Scientist: The target is ribosomal protein L7AE from Eubacteriales: MTASSKMLSYLGFARKSGNLMRGYNTCLSLVEGGKVRLLIVAEDGAEGTKKRFRQKCAVSGTAFRIYGNSDELSRMTGGGGTVYAVTDENFANVIIREIDRTGSEGEMCNDEKGI

The starting antibody Fv, with heavy (HC) and light (LC) chains each numbered sequentially, is: VH: EVQLVESGGGLVQPGGSLRLSCAASGFTFRDFIMNWVRQAPGKGLEWVGEIYSKEILYTTHYAESVKGRFTISRDDSKNSLYLQMNSLKTEDTAVYYCARDSFAYLLYTEEDYKYFPWGQGTTVTVSS VL: DIVMTQTPLSLSVTPGQPASISCKSSQSLLGDDDKSDLNWVLQKPGQSPQRLIYEASNRSSGVPDRFSGSGSGTDFTLKISRVEAEDVGVYYCMQEFIRRTFGQGTKLEIK

This is the structural model for those sequences.
């Protein structure tokens, strides 16, 4: 399964406009500084990384998503890595919408067994 | 055929304002990122700013030298790009070109590489 | 901002001789599909700029094959195998990896 071609295009445009940062330490610093509008960790990222950024984003009120694989994301962003930060609200909003649209039915967590 | 035609240049005093226009034809204007680029007399080319499509909420970005003074807008129904220039300085004296980005989307085909559409430019002179 | 550095800034060439222009970026320009987001642009006297090379090495339609681009990442070269009179003008490298920036330009003249 591949990431949405629209999502990959939006991520590339975020990079092209200077609104995409990448890498663990850079993204962590930006989240802690309140500079991030959307934080993405690749699905094949380390579980400790996912937990760390989920926690940091929850504290800072930053939108957080686990999406795509690092090979796809790195091709669109010009380099490797599993952590990406979108710093512009408009790009963040359109990317979130596309992530949520493509994963809406078979997505990760639905709490069908709360009962 | 792809064409871009700038207009609205002229002589203006420091501190003044001017609005440039760019008329586009021969392509689906609403799908493309549009740019302004300028060239001061005897100098090289300098990117001024860009505006994205409606799909990206017409997001704009500017070179640091013009941020806060220049505003890029577009009217997709008129296939037109605009540059509003306020608080003009003598350093803003240049030929201003409008330019289309290479692709509507990063993953699209190479047919658009046939053209590198820039207009012929419009001259802005900021002088006492 | 990504800084683009061109060398030389001026060339004077006898017709029929080769010419070479170097461009160096302050950071890698590898973009989509591991292609470098580097263009070579020519501005002939009194004209708007026109693109010669895109993605570092691909000639634009209608550009003679005496023009060739090479390099990847941060170091790029434009070569003209046999300079002709119509090749006069100012050559720029231009990156599209993050926004757009231009090299200083290289003025090519005929001796």
């Amino acid at each position: 399964m591949t990431a949405s071609s629209k999502m990959l295009s939006y991520l590339g445009f975020a990079r092209k406009s200077g609104n995409l940062m990448r890498g663990y330490n850079t993204c962590l610093s930006l989240v802690e500084g309140g500079k991030v509008r959307l934080l993405i960790v690749a699905e094949d990222g380390a579980e400790g990384t996912k937990k760390r950024f989920r926690q940091k984003c929850a504290v800072s009120g930053t939108a957080f998503r686990i999406y795509g694989n690092s090979d796809e994301l790195s091709r669109m962003t010009g380099g490797g890595g599993t952590v990406y930060a979108v710093t512009d609200e408009n790009f963040a909003n359109v990317i979130i919408r596309e992530i949520d649209r493509t994963g809406s039915e078979g997505e990760m967590c639905n709490d069908e067994k709360g009962i | 055929e792809v064409q871009l035609v700038e207009s609205g240049g002229g002589l203006v005093q420091p501190g003044g304002s001017l609005r440039l226009s760019c008329a586009a034809s021969g392509f689906t204007f609403r799908d493309f990122i549009m740019n302004w680029v300028r060239q001061a007399p005897g100098k090289g080319l300098e990117w001024v700013g860009e505006i994205y499509s409606k799909e990206i909420l017409y997001t704009t970005h500017y070179a640091e030298s013009v941020k806060g003074r220049f505003t890029i807008s577009r009217d997709d129904s008129k296939n037109s790009l605009y540059l509003q220039m306020n608080s003009l300085k003598t350093e803003d004296t240049a030929v201003y070109y409008c330019a289309r980005d290479s692709f509507a989307y990063l993953l699209y085909t190479e047919e658009d590489y046939k053209y590198f559409p820039w207009g012929q430019g419009t001259t802005v002179t900021v002088s006492s | 901002d990504i800084v683009m550095t061109q060398t030389p800034l001026s060339l004077s060439v006898t017709p029929g001789q080769p010419a070479s222009i170097s461009c160096k970026s302050s950071q890698s320009l590898l973009g989509d599909d591991d292609k470098s987001d580097l263009n070579w642009v020519l501005q002939k006297p009194g004209q708007s700029p026109q693109r010669l090379i895109y993605e570092a090495s691909n000639r634009s339609s209608g550009v003679p094959d005496r023009f060739s681009g090479s390099g990847s990442g941060t170091d790029f070269t434009l070569k003209i195998s046999r300079v002709e009179a119509e090749d006069v003008g100012v050559y720029y490298c231009m990156q599209e990896f993050i926004r757009r920036t231009f090299g200083q330009g290289t003025k090519l003249e005929i001796k």

Colleague: All structures and outcomes here are computed predictions, not measurements.

Scientist: Does LC p.Phe97Tyr/p.Ile98Arg leave binding better or worse than in the starting design?

Colleague: Far worse, by prediction. LC Phe97 in CDR-L3 rests against target Arg15 and Gly78, with a backbone hydrogen bond to Arg15, while LC Ile98 grazes target Arg15, Lys16 and Gly18. The variant has no reliable pose. An arginine beside two basic target residues may be repelled, but that is an inference.

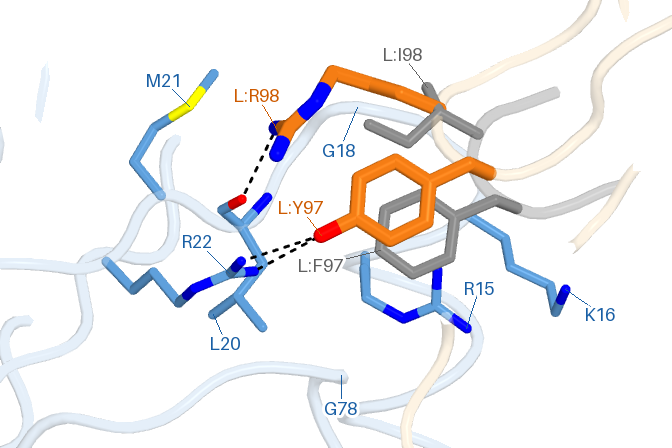
LC p.Phe97Tyr/p.Ile98Arg near target Arg15, Lys16 and Gly78, with old side chains gray, new ones orange and target residues blue. Dashes in these pictures mark polar contacts in a single prediction; the description keeps to bonds found in a majority of the models.

Scientist: How does the same pair plus HC p.Tyr52Lys alter recognition?

Colleague: Predicted recognition worsens greatly against the start. HC Tyr52 in CDR-H2 lies against target Phe13, Ser17 and Phe91, a largely aromatic patch that probably suits a ring better than a charge. Again there is no dependable pose, and since the LC pair already does that, the lysine's share is unknown.

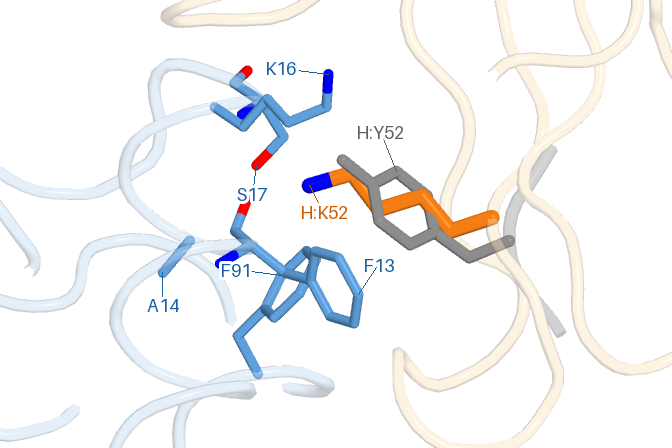
HC p.Tyr52Lys, laid onto the earlier design's pose, beside target Phe13, Ser17 and Phe91.

Scientist: I can only afford variants that improve binding. Does LC p.Ile98Glu/p.Arg100Gln qualify?

Colleague: It doesn't; predicted binding falls sharply. LC Glu98 settles against target Gly18, and LC Gln100 removes a positive charge near target Lys16 without making a lasting contact. That sounds helpful, but LC Glu96 loses its salt bridge to Lys16, which may outweigh any relief of repulsion.

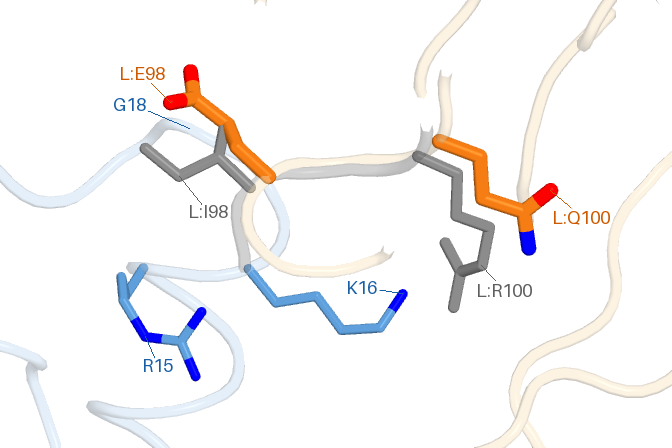
LC p.Ile98Glu/p.Arg100Gln with target Arg15, Lys16 and Gly18.

Scientist: Any binding penalty from HC p.Glu55Leu/p.Thr59Gln?

Colleague: Yes, a large predicted one. In CDR-H2, HC Glu55 hydrogen-bonds to target Tyr10, and HC Thr59 bonds to target Asn90 while touching Phe91. Leucine's side chain cannot make such a bond, and glutamine may be too long for threonine's place, but there is no trustworthy pose to check this against.

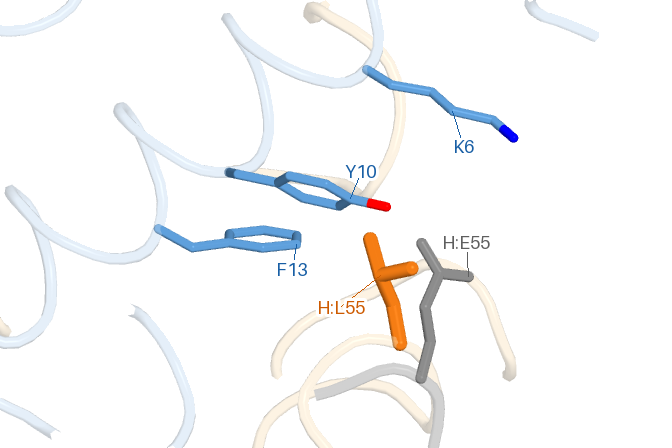
HC p.Glu55Leu with target Lys6, Tyr10 and Phe13.

Scientist: Is binding better or worse with HC p.Leu107Tyr and LC p.Glu96Gln/p.Ile98Gln?

Colleague: Worse, as modelled, so the start remains the working design. HC Leu107 in CDR-H3 has no stable contact, and tyrosine there only brushes target Ser9. LC Gln98 meets target Gly18, while neutral LC Gln96 trades the salt bridge with target Lys16 for a faint touch. Losing that charge pair without a substitute is a plausible cost.

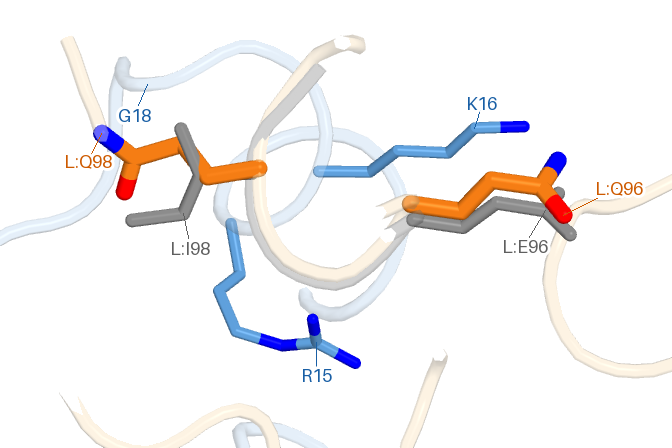
LC p.Glu96Gln/p.Ile98Gln with target Arg15, Lys16 and Gly18.

Scientist: What do HC p.Phe103Trp and LC p.Phe97Tyr do to recognition?

Colleague: Predicted recognition improves, and this becomes the working design. HC Trp103 just reaches target Phe13, where phenylalanine has no lasting contact. LC Tyr97 keeps the backbone bond and packing with target Arg15 but lets go of Gly78. Target Lys16 gains packing from HC Leu107, and its salt bridge passes from LC Glu96 to LC Asp37. That rearrangement may be the benefit, though neither replacement can claim it alone. It also points to LC Arg98 as the likelier problem in the first variant.

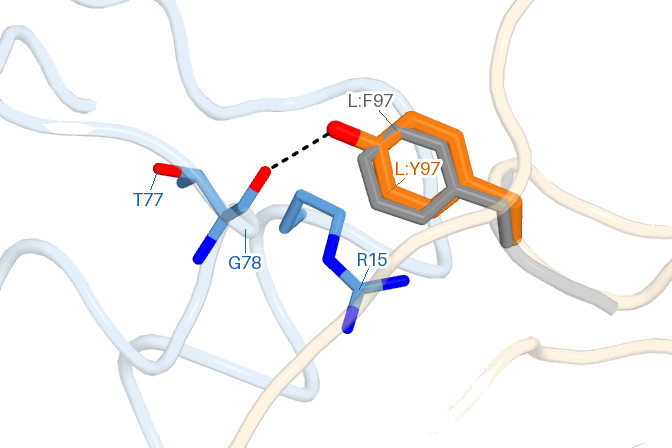
LC p.Phe97Tyr with target Arg15, Thr77 and Gly78.

Scientist: Does HC p.Ala104Gly with LC p.Asp37Gly/p.Ile98Asp earn a place in my budget?

Colleague: No; computed binding drops steeply, and the complex cannot be placed with confidence. Glycine removes the carboxylate of LC Asp37, in CDR-L1, that pairs with target Arg15 and Lys16. HC Ala104 only skims target Phe13, and LC Ile98 is similarly peripheral, so I suspect the lost salt bridges, although the glycines could also loosen their loops.

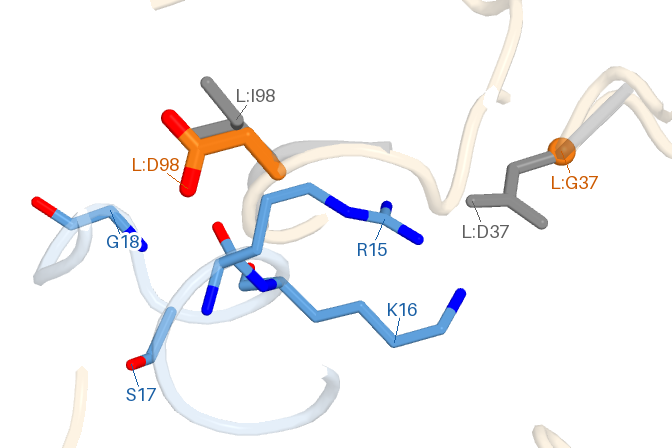
LC p.Asp37Gly/p.Ile98Asp, laid onto the earlier design's pose, near target Arg15, Lys16 and Gly18.

Scientist: Is there a penalty for HC p.Leu107Val with LC p.Asp37Tyr?

Colleague: Yes, binding is predicted to weaken. In the working design, HC Leu107 lies across target Gly12, Phe13 and Lys16, with a backbone hydrogen bond to Ser9; the shorter valine holds none of these. LC Tyr37 gives up both salt bridges and merely grazes target Arg15. HC Asp101 picks up target Lys16, and HC Ile56 and Trp103 close on target Phe13, apparently without making up the loss.

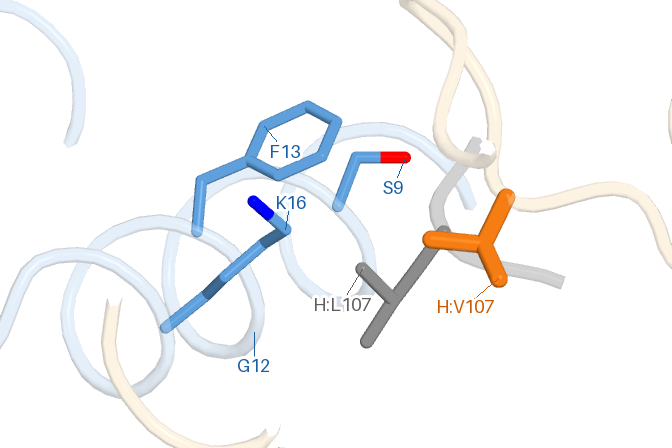
HC p.Leu107Val with target Ser9, Gly12, Phe13 and Lys16.

Scientist: Tell me whether LC p.Asp32Glu/p.Glu96Thr binds better or worse than the working design.

Colleague: Better, in the prediction, and both replacements carry forward. Their own contacts stay the same: LC Glu32 still sits against target Met76, and LC Thr96 keeps a backbone bond to target Lys16. With LC Asp37 supplying the salt bridge, the charge at LC position 96 may now be dispensable. HC Ile56 and Tyr105 gain packing on target Phe13, while HC Leu107 loses its packing on target Gly12, Phe13 and Lys16. These exchanges don't clearly explain the gain.

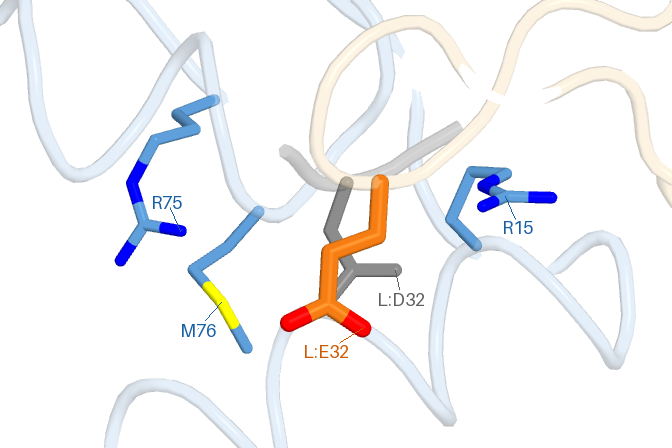
LC p.Asp32Glu with target Arg15, Arg75 and Met76.

Scientist: How does recognition respond to HC p.Thr59Ile with LC p.Gly31Asn?

Colleague: It worsens greatly in the model. HC Ile59 touches target Asn90 and Phe91 but lacks threonine's hydroxyl, and the hydrogen bond to Asn90 goes. LC Gly31 lightly contacts target Arg15, Arg75 and Gly78, whereas asparagine brushes only Arg15. Nearby, LC Glu32 gains target Thr77 and Gly78, but LC Asp33 loses its backbone bond and packing with target Arg75. Either site could be responsible.

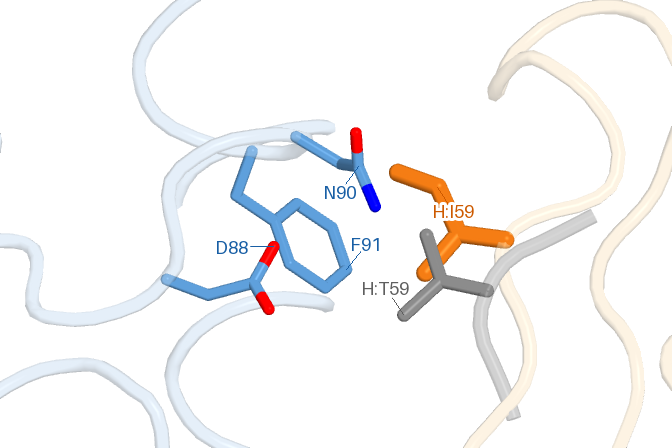
HC p.Thr59Ile with target Asp88, Asn90 and Phe91.

Scientist: Would HC p.Ile33Phe with LC p.Gly31Tyr/p.Glu32Asp qualify for the budget?

Colleague: It qualifies; predicted binding goes up, making this the working design. HC Phe33 in CDR-H1 keeps isoleucine's contact with target Phe13, now between two aromatic residues. LC Tyr31 forms a backbone-to-backbone hydrogen bond with target Gly78, and LC position 32, back to aspartate, moves from target Met76 to Arg75. HC Leu107 gains a backbone bond to target Ser9 and HC Leu106 reaches target Ser5, though HC Tyr52 and Ile56 leave target Phe13. The added backbone bonds may help, but the credit belongs to the set.

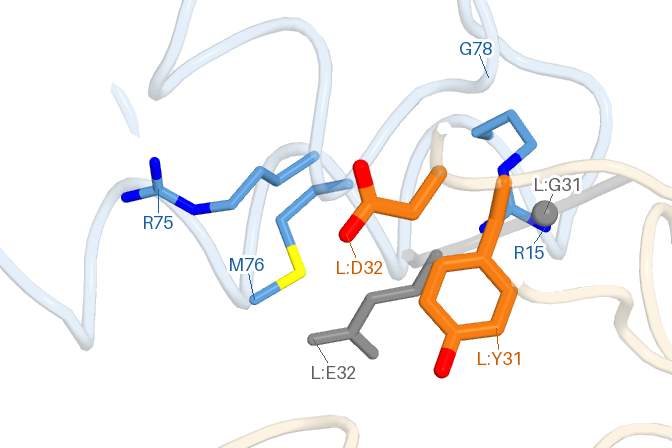
LC p.Gly31Tyr/p.Glu32Asp with target Arg75, Met76 and Gly78.

Scientist: Does HC p.Leu107Glu with LC p.Tyr31Phe carry any penalty?

Colleague: Yes, a heavy one is predicted. HC Leu107 now covers target Ser9, Gly12, Phe13 and Lys16, whereas glutamate only skims Ser5 and Ser9. A carboxylate probably suits that helix face poorly. LC Phe31 also loses the backbone bond to target Gly78, and HC Tyr108 its bond to target Arg15, although LC Asp32 gains one to target Arg75.

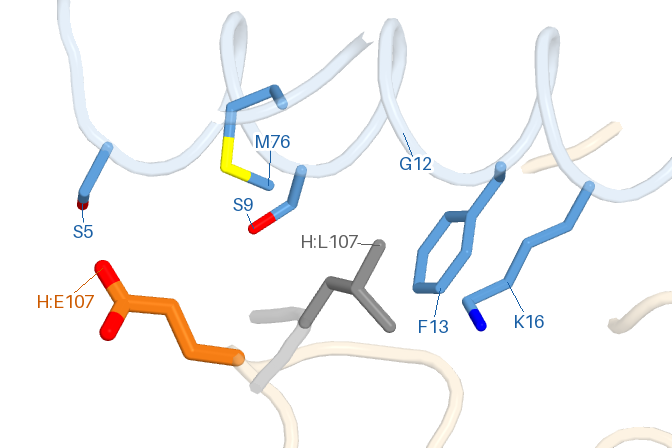
HC p.Leu107Glu with target Ser5, Ser9, Gly12, Phe13 and Lys16.

Scientist: Better or worse with HC p.Tyr52Met/p.Leu107Trp and LC p.Asp37Trp?

Colleague: Much worse, by prediction. HC Met52 keeps target Phe91 but drops Ser17. HC Trp107 retains most of leucine's packing, exchanging target Lys16 for Met76, but loses the backbone bond to Ser9. LC Trp37 hardly reaches target Lys16 and cannot form aspartate's salt bridges. Bulk seems a poor substitute for those polar contacts.

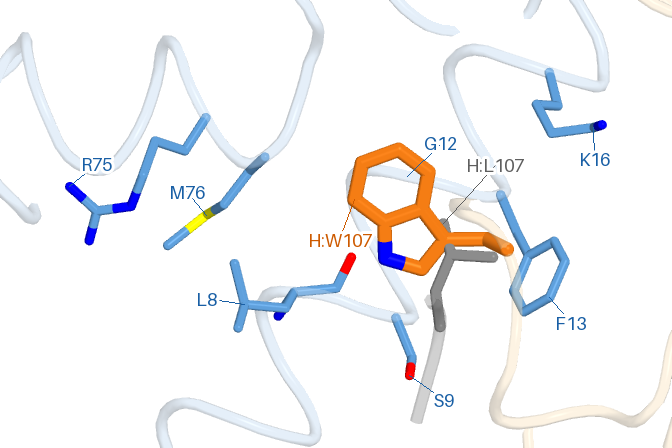
HC p.Leu107Trp with target Ser9, Gly12, Phe13 and Met76.

Scientist: How does LC p.Asp32Tyr/p.Tyr97Gln change recognition?

Colleague: Modelled recognition worsens sharply. LC Tyr32 rests on target Arg75 just as aspartate does, so the other replacement is more suspect. In the working design, LC Tyr97 lies against target Arg15 and hydrogen-bonds to Arg22 and the backbone of Thr77. Glutamine keeps the backbone bond to Arg15 and adds another bond to it, but loses the ring's packing and both other partners. The bond from LC Tyr31 to target Gly78 goes too.

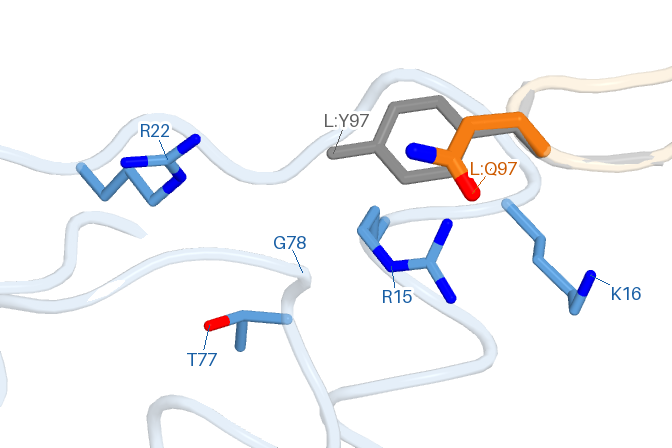
LC p.Tyr97Gln with target Arg15, Arg22 and Thr77.

Scientist: Is HC p.Tyr108Thr with LC p.Asp37Glu worth the budget?

Colleague: It isn't; expected binding falls a long way. HC Tyr108 hydrogen-bonds to target Arg15 and leans on Lys16 and Met76, while the small threonine makes no lasting contact. LC Glu37 keeps the salt bridge to target Arg15 but not the one to Lys16, so length may matter as well as charge. The binder also shifts on the target, which blurs the cause.

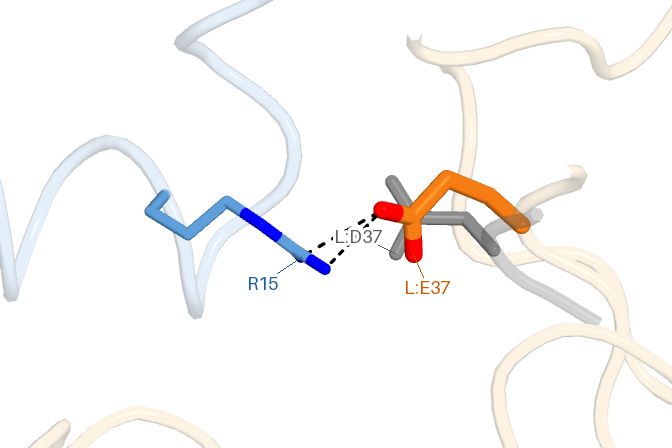
LC p.Asp37Glu beside target Arg15, with the old binder laid onto the new pose.

Scientist: Any penalty from LC p.Leu30Ser/p.Tyr97Gln?

Colleague: Yes, a severe computed one. The binder moves, and LC position 30 swaps a faint contact with target Gly78 for one with Met21. LC Gln97 loses all of tyrosine's bonds and only grazes target Gly18 and Met21. New contacts, such as HC Tyr52 bonding to target Asn19, apparently don't compensate. Both LC Gln97 variants fare badly, suggesting that the tyrosine helps anchor this side.

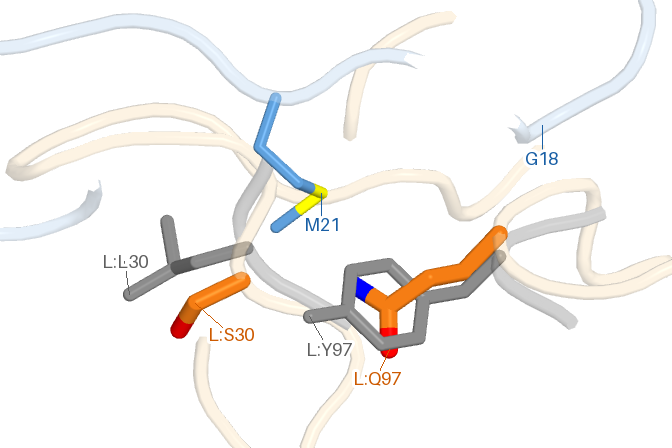
LC p.Leu30Ser/p.Tyr97Gln near target Gly18 and Met21, with the old binder laid onto the new pose.

Scientist: Which design ranks highest overall?

Colleague: The one carrying HC p.Ile33Phe/p.Phe103Trp and LC p.Gly31Tyr/p.Glu96Thr/p.Phe97Tyr. It has a confidently modelled interface and is predicted to bind far better than the start: VH: EVQLVESGGGLVQPGGSLRLSCAASGFTFRDFFMNWVRQAPGKGLEWVGEIYSKEILYTTHYAESVKGRFTISRDDSKNSLYLQMNSLKTEDTAVYYCARDSWAYLLYTEEDYKYFPWGQGTTVTVSS VL: DIVMTQTPLSLSVTPGQPASISCKSSQSLLYDDDKSDLNWVLQKPGQSPQRLIYEASNRSSGVPDRFSGSGSGTDFTLKISRVEAEDVGVYYCMQTYIRRTFGQGTKLEIK

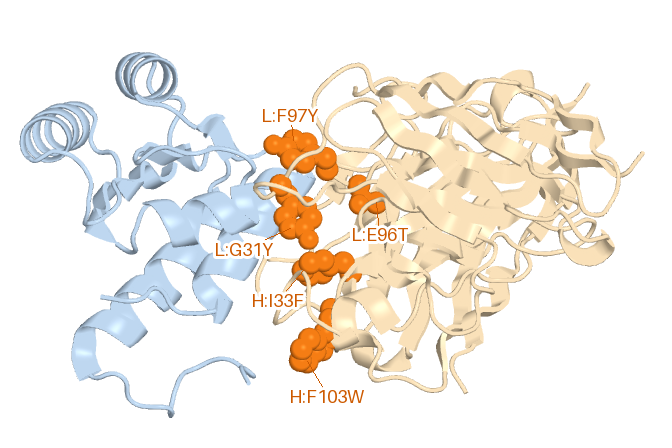
The whole final complex, with the target pale blue, the binder pale orange and side chains that differ from the start as orange spheres.

Scientist: So what does this target want from a binder?

Colleague: Every variant combines replacements, so preferences at single positions are inferences. The predictions favor surrounding target Arg15 and Lys16 with a short acid, LC Asp37, and with tyrosines that both pack and hydrogen-bond, LC Tyr97 and HC Tyr108. Backbone bonds add support, from LC Thr96 and Arg99 to target Lys16 and from LC Tyr31 to target Gly78.

Around target Phe13 they favor hydrophobic side chains that fit, HC Phe33 and Leu107. At target Phe91 they favor HC Tyr52 and Ile56, with the small hydroxyl-bearing HC Thr59 bonding to neighboring Asn90.

They argue against arginine at LC position 98 beside the basic patch, removing or lengthening the acid at LC position 37, and giving up the rings of LC Tyr97 or HC Tyr108. Variants that shorten, enlarge or charge HC Leu107, or replace HC Thr59, also all rank lower.